The target was UPF0102 protein UW68_C0042G0005, a bacterial protein; the sequence used may represent one domain of it.

Target sequence: MKKDNKVTGNRGEMLAVEYLQKKGYKIEERNFRTRFGELDIVCWDGQILVFVEVKTKIGHDFGDPEEMVDKRKLSQVKRMGEAYLQSTYKDTPCRVDVVAVVLEKNGDVERLEHYEAVY

Its site combined one face of a helix, the loop following that helix, and a separate loop between strands. The binder was a helical minibinder of 90 residues.

Starting binder sequence: MTTREELLALARKMYVAGGEAQGNDPPIDDLDARLVDGLERMSDERLEAQAADLRRDAEEDEEEDPLWARALRLYADLIEAFLEAKRAEQ

A model of the two together, with the target as the first chain:
């Protein structure tokens, strides 16, 4: 894997966190690893626990971010999130969101879209 | 083996299977106990829906990710065992 792909992913997640914080979400976890899987971002939208999958790509050379939405991945995020919710003694509504980040080749943000309640 | 010991064993198997599926080996520590205790905070209706969803996802994932499908089935097994034990105490 190229260094650019790893740096791109890290930048996309940082931008997603900044966006969510500006939107008023409270960040609970970042890159939370357990034996059951990894959650990119865990945050609160008020009293709703939100598991955010971050999708990052560079430029217009790739398809639309919504084409990168994988139903199987979203279901995995939801099941990992349920285990997180239960093992941290929460009984709250929860959902899965996607933040799609499109970067220009120089690393600047071309577009950021937030898709709520995709799972 | 007691009912709680059976639930803990299922939770541990679930976390072990999850680690195998994800290529991930962080310590389990007391995650098994915390998960079992967390189920007590959930309504039966929510748990029943969760178990059904887990089994559906496992069926859909079986061909492409059989290790993950097994982890999901163990999770559903845990939830169903919890519900059965809870009802037997009533």
């Amino acid at each position: 894997m190229k260094k650019d792909n790893k740096v791109t992913g890290n930048r996309g997640e940082m931008l997603a966190v900044e966006y969510l914080q500006k939107k008023g979400y409270k960040i609970e976890e970042r890159n939370f690893r357990t034996r059951f899987g990894e959650l990119d971002i865990v945050c609160w939208d008020g009293q709703i626990l939100v598991f955010v999958e971050v999708k990052t790509k560079i430029g217009h050379d790739f398809g639309d971010p919504e084409e990168m939405v994988d139903k199987r991945k979203l279901s995995q995020v939801k099941r990992m999130g349920e285990a997180y919710l239960q093992s941290t003694y929460k009984d709250t509504p929860c959902r899965v969101d996607v933040v799609a980040v499109v970067l220009e080749k120089n690393g600047d943000v071309e577009r950021l879209e937030h898709y709520e309640a995709v799972y | 083996m007691t009912t709680r010991e059976e639930l803990l064993a299922l939770a541990r198997k679930m976390y072990v299977a999850g680690g195998e599926a994800q290529g991930n080996d962080p310590p389990i520590d007391d995650l098994d106990a915390r998960l079992v205790d967390g189920l007590e905070r959930m309504s039966d209706e929510r748990l029943e829906a969760q178990a059904a969803d887990l089994r559906r996802d496992a069926e859909e994932d079986e061909e492409e990710d059989p290790l993950w499908a097994r982890a999901l089935r163990l999770y559903a097994d845990l939830i169903e065992a919890f519900l059965e034990a809870k009802r037997a105490e009533q």

Every gain, loss or lack of change described here was a computational estimate, as was every structure. Each candidate was built on and compared with the reference, the best design up to that point, and its mutations were carried forward only if it became the new reference.

## Candidate 1: N24Q+L47S

Binder loop residue Asn24 grazed target Thr34 and Arg35, while Leu47 in binder helix 3 lightly touched target Gln86. The pair was predicted to weaken binding greatly. The new Gln24 made only marginal contacts and Ser47 no steady ones. The binder also lost Tyr15's backbone hydrogen bond and Asp25's salt bridge to target Arg35, and Pro26's packing on target Thr34, suggesting that the mutations disturbed residues beyond themselves.

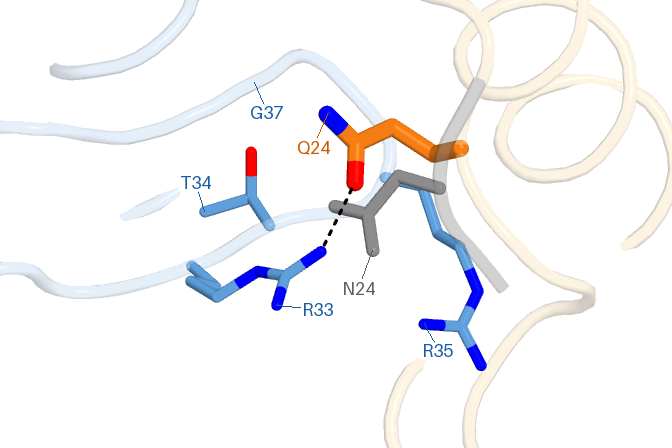
N24Q, with the old side chain in gray, the new one in orange, and target Arg33, Thr34, Arg35 and Gly37 in blue. Dashes in these pictures mark polar contacts in a single prediction; some don't hold up in repeat predictions, and the text doesn't count them.

## Candidate 2: I28P+Y75W

Binder loop residue Ile28 rested against target Arg35. In helix 4, binder Tyr75 packed against target Phe36 and Ala83 and hydrogen-bonded to Gln86 and the Ala83 backbone. Predicted binding weakened sharply. Pro28 had no steady target contact, while Trp75 reached additional target residues but lost the Ala83 bond. Extra aromatic surface may not have made up for the tyrosine hydroxyl, though the proline could also have distorted its loop.

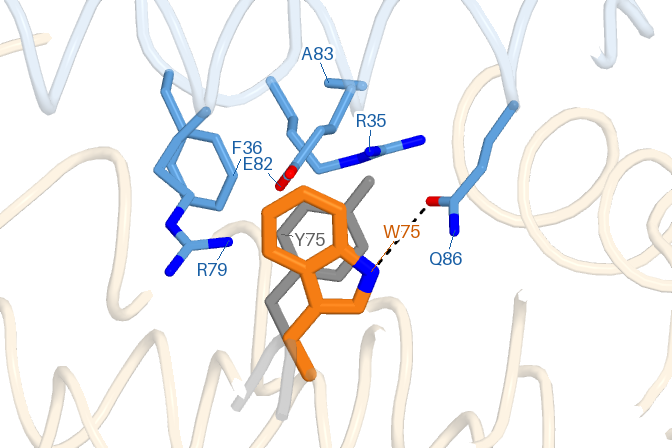
Y75W with target Arg35, Phe36, Arg79, Glu82, Ala83 and Gln86.

## Candidate 3: D65E+A71Q

Binder Asp65, in a loop, brushed target Gln76, and Ala71 in binder helix 4 brushed target Phe36. These mutations were predicted to weaken binding severely. The binder could not be placed reliably, so no new contacts were available to explain the result.

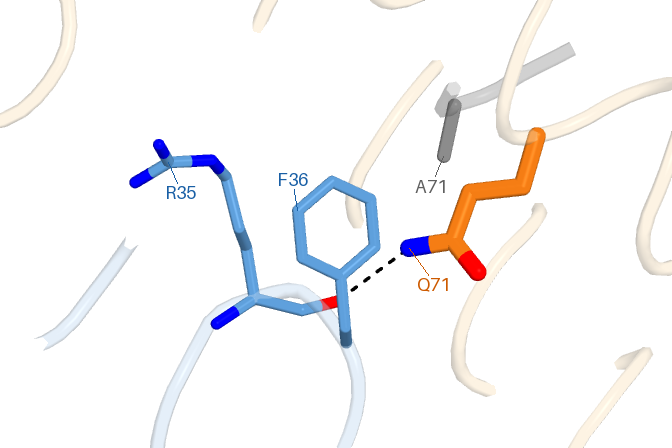
A71Q with target Arg35 and Phe36.

## Candidate 4: L35T+E64I

Leu35 in binder helix 2 packed against target Gln86, and Glu64 in binder helix 3 just reached target Arg72. The combination was predicted to strengthen binding and became the reference. Ile64 now packed against target Arg72, plausibly along the nonpolar stem of the arginine. Thr35 made only light contact, but binder Leu39 and Tyr75 closed onto target Gln86, and binder Arg34 gained a hydrogen bond to the target's Ser87 backbone. The smaller threonine may have let its neighbors settle closer, although neither mutation was tested alone.

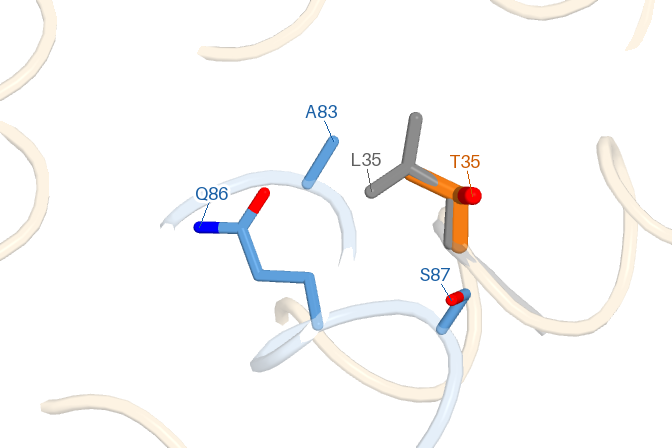
L35T with target Ala83, Gln86 and Ser87.

## Candidate 5: L47V+Q50A

In binder helix 3, Leu47 skimmed target Gln86, while Gln50 hydrogen-bonded to that residue and lay against target Glu82. A large weakening of binding was predicted, and no dependable pose emerged. Alanine cannot supply glutamine's side-chain hydrogen bond, which may have contributed.

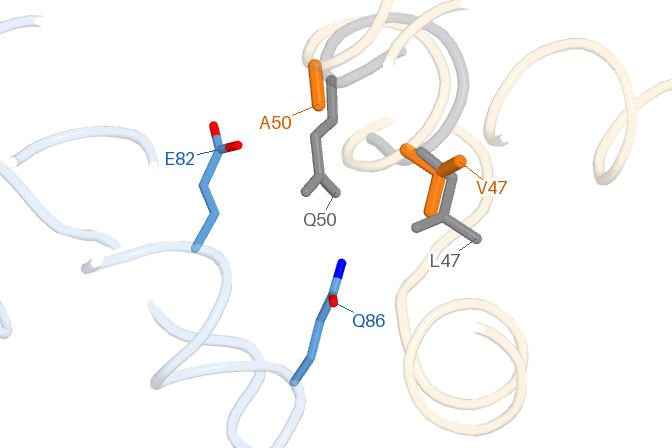
L47V+Q50A with target Glu82 and Gln86.

## Candidate 6: G19Q+D25S

Both binder positions engaged target Arg35: Gly19 in helix 1 through a hydrogen bond between backbones, and loop residue Asp25 through a salt bridge. Replacing them was predicted to weaken binding substantially. The binder's placement became uncertain, perhaps because a side chain at position 19 obstructed the close approach of the backbones.

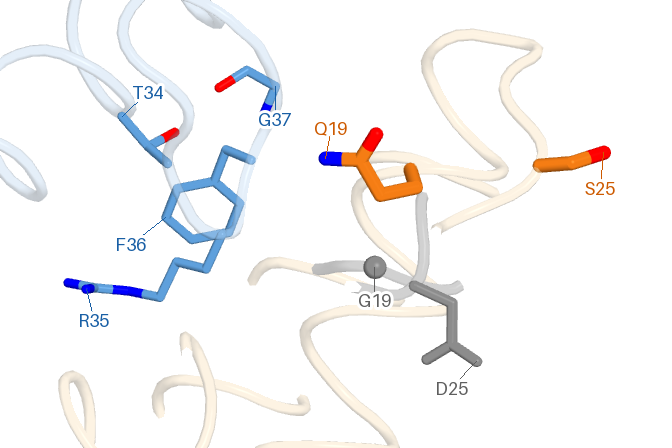
G19Q+D25S with target Thr34, Arg35, Phe36 and Gly37.

## Candidate 7: R46H+W68F

Arg46 in binder helix 3 formed a salt bridge with target Asp91 and a hydrogen bond to the Thr92 backbone. Trp68 in binder helix 4 lay against target Phe36 and Gln76. Binding was predicted to be far weaker, and the modelled complex was unreliable. Histidine is shorter than arginine and mostly neutral, and phenylalanine is smaller than tryptophan, so either could have loosened an anchor.

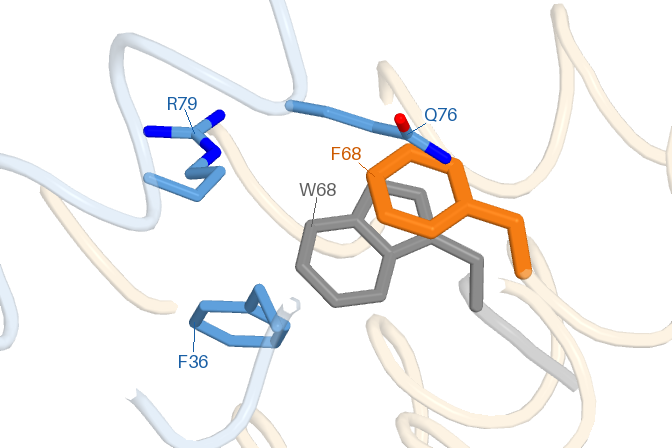
W68F with target Phe36, Gln76 and Arg79.

## Candidate 8: I28V+D61T

Binder loop residue Ile28 contacted target Arg35, and Asp61 in binder helix 3 formed a salt bridge with target Arg72. Predicted binding was essentially unchanged, so the reference stayed. Neither new residue held a steady contact, and binder Asp25 lost its salt bridge to target Arg35. However, binder Asp53 paired with target Lys78, binder Trp68 reached target Arg72, and binder Arg56 no longer sat near the similarly charged target Arg79. These shifts may have offset the losses.

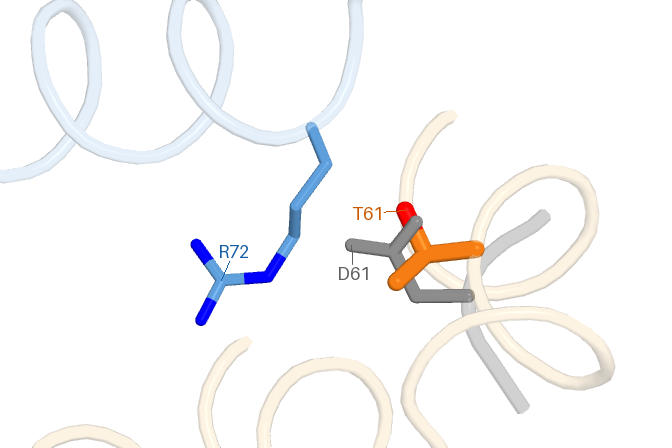
D61T with target Arg72.

## Candidate 9: G18R+I28W

Gly18 in binder helix 1 lightly touched target Arg35 and Phe36, and the binder's Ile28 leaned on the same arginine. This candidate was predicted to weaken binding drastically and gave no trustworthy pose. Either bulky replacement could have crowded the target loop, and the added arginine might have repelled target Arg35.

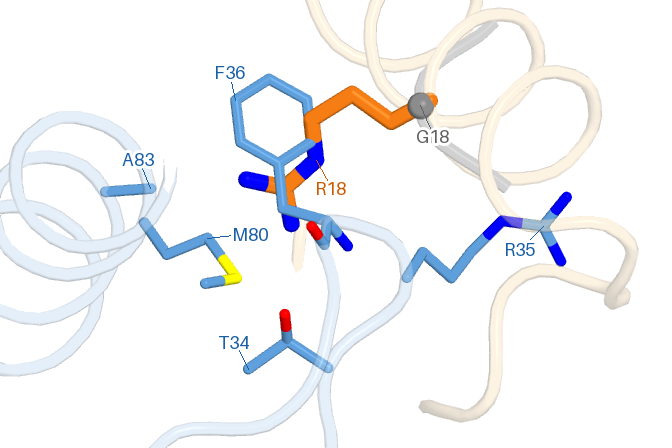
G18R laid onto the earlier design's pose, with target Thr34, Arg35, Phe36, Met80 and Ala83.

## Candidate 10: R41L+S43A

Arg41 in binder helix 2 lay against target Tyr89, whereas binder loop residue Ser43 had no lasting target contact. The prediction was much weaker binding, with no well-defined placement. Leucine may have matched the tyrosine ring less well than arginine's long, flat-ended side chain, or the serine may have supported the binder's own fold.

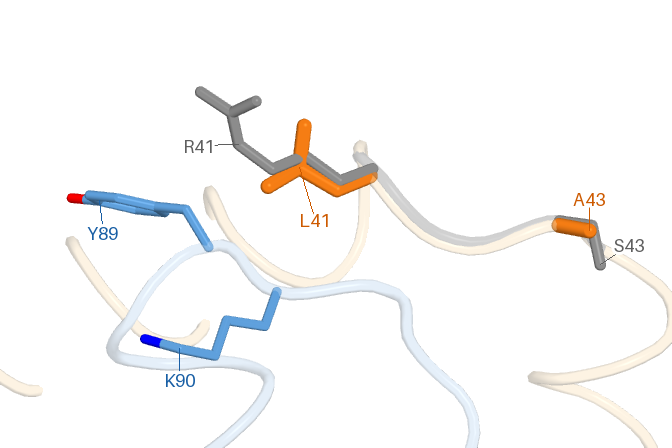
R41L+S43A laid onto the earlier design's pose, with target Tyr89 and Lys90.

## Candidate 11: D53L+L54A

These neighbors in binder helix 3 faced target Arg79, Asp53 touching it lightly and Leu54 packing against it. Mutating both was predicted to weaken binding greatly. The new contacts could not be established, but shortening position 54 plausibly removed nonpolar support for the arginine.

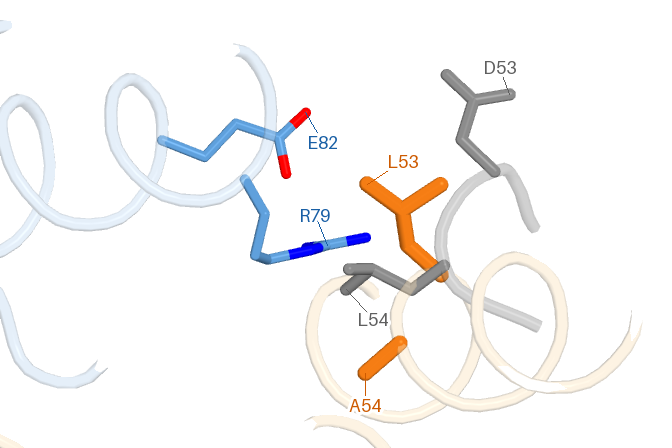
D53L+L54A with target Arg79 and Glu82.

## Candidate 12: P26E+L47V

Binder loop residue Pro26 packed against target Thr34 and Arg35, with a backbone hydrogen bond to the latter. Binder Leu47 grazed target Gln86. Stronger binding was predicted, and this candidate became the reference, retaining L35T+E64I.

Glu26 preserved the proline's contacts and added packing and a salt bridge with target Arg33, while Val47 remained peripheral. Binder Asp37 and Met42 gained packing on target Tyr89 and Leu85, respectively, although binder Asp25 lost its salt bridge. The new charge pair was a plausible source of the gain, but was not isolated. Valine's acceptability here also pointed toward Q50A as the likelier problem in candidate 5.

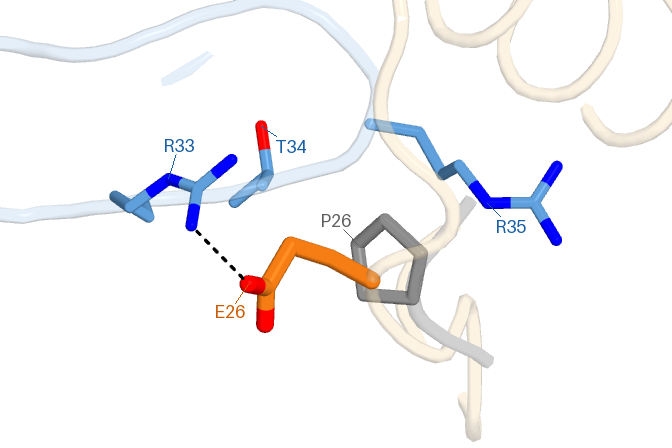
P26E with target Arg33, Thr34 and Arg35.

## Candidate 13: R34Y+M42F

Arg34 in binder helix 2 contacted target Ser87 and Tyr89 and hydrogen-bonded to the Ser87 backbone. Binder loop residue Met42 nestled against target Leu85, Gln86 and Asp91. The two aromatic replacements were predicted to weaken binding severely. Both kept their packing partners, and Phe42 added target Lys90, but the Ser87 bond disappeared, as did binder Glu26's packing on target Arg33, Thr34 and Arg35. The rigid rings may have shifted how the whole binder sat.

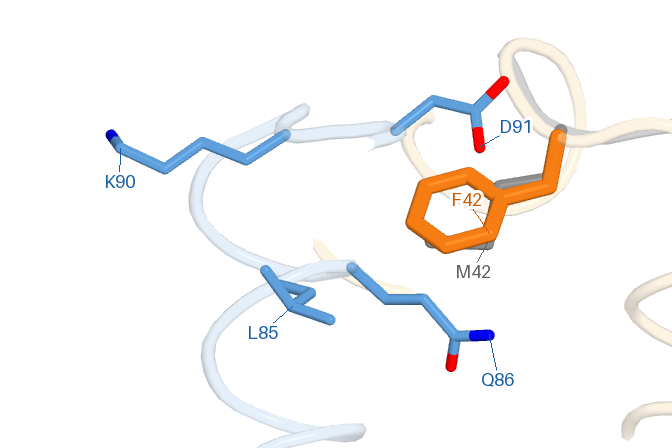
M42F with target Leu85, Gln86, Lys90 and Asp91.

## Candidate 14: Q50N+L72I

Binder Gln50 touched target Glu82 and hydrogen-bonded to Gln86, while Leu72 in binder helix 4 packed against target Arg79. Predicted binding weakened by a wide margin. The shorter Asn50 bonded to target Arg79 instead of Gln86, Ile72 lost steady contact, and binder Tyr15 and Glu26 lost packing on the target's Thr34 to Phe36 stretch. Side-chain reach and branching apparently mattered even when the chemistry was conserved.

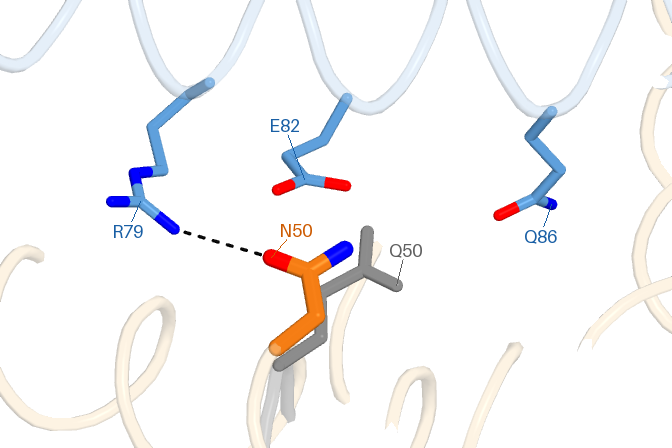
Q50N with target Arg79, Glu82 and Gln86.

## Candidate 15: V16W+G18D

In binder helix 1, Val16 and Gly18 both brushed target Arg35, and the glycine also brushed target Phe36. The mutations were predicted to weaken binding sharply, leaving the pose unresolved. Although aspartate could in principle pair with the nearby arginine, there may have been too little room for it or for the tryptophan.

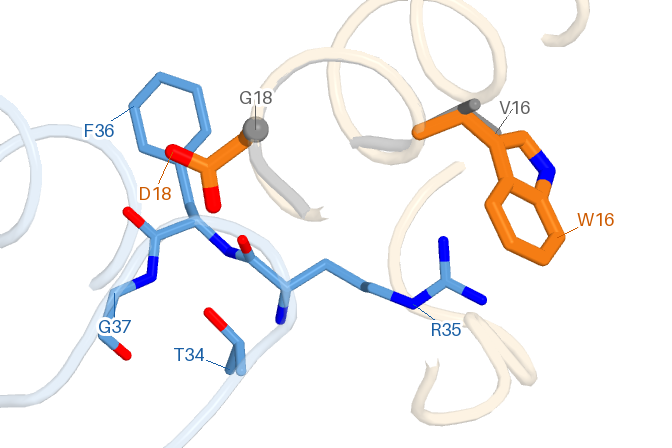
V16W+G18D laid onto the earlier design's pose, with target Thr34, Arg35, Phe36 and Gly37.

## Candidate 16: G18I+D53F

Binder Gly18 sat lightly against target Arg35 and Phe36, and binder Asp53 lay near target Glu82, another negative charge. Binding was predicted to weaken greatly, and no credible placement was found. Every replacement of Gly18 had ended this way, suggesting a tight space, though each came with a second mutation. A hydrophobic residue at position 53, also present in candidate 11, may have been unfavorable too.

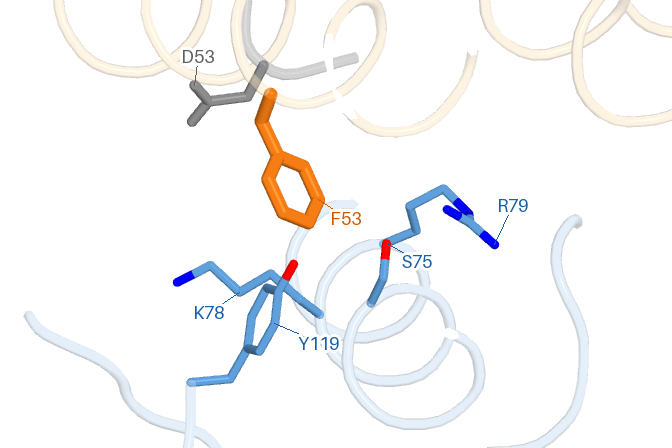
D53F with target Ser75, Lys78, Arg79 and Tyr119.

## The final design and what the predictions favored

The best design overall was candidate 12, carrying P26E+L35T+L47V+E64I. It was predicted to bind more strongly than the start, with a confidently modelled interface.

Final binder sequence: MTTREELLALARKMYVAGGEAQGNDEPIDDLDARTVDGLERMSDERVEAQAADLRRDAEEDEEIDPLWARALRLYADLIEAFLEAKRAEQ

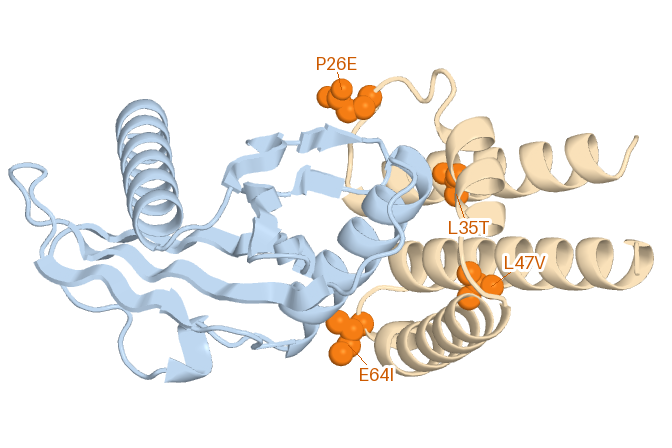
The final complex, with the target in pale blue, the binder in pale orange and the side chains that differ from the start as orange spheres.

Because mutations came in pairs, preferences at single positions remained inferences. Along target Arg33 to Gly37, the predictions favored a close backbone approach, with glycines at binder positions 18 and 19 and an acidic Glu26 reaching target Arg33. Binder Met14, Tyr15, Trp68 and Tyr75 surrounded target Phe36 with nonpolar and aromatic surface.

On the target helix, they favored aliphatic packing combined with acidic partners for the arginines: binder Ile64 and Asp61 at target Arg72, and binder Leu54, Leu72 and Asp57 at target Arg79. Binder Gln50 and Tyr75 supplied hydrogen bonds to target Gln86, with a small threonine nearby at binder position 35. From target Leu85 to Thr92, the favored partners were long and flexible, namely binder Arg34, Arg41, Met42 and Arg46.

The predictions argued against adding side chains at the two glycines, shortening the hydrogen-bonding residues at binder positions 46 and 50, or putting aromatic rings at 34 and 42. By contrast, binder Ile28's packing and the salt bridges of binder Asp25 and Asp61 appeared replaceable when other contacts formed.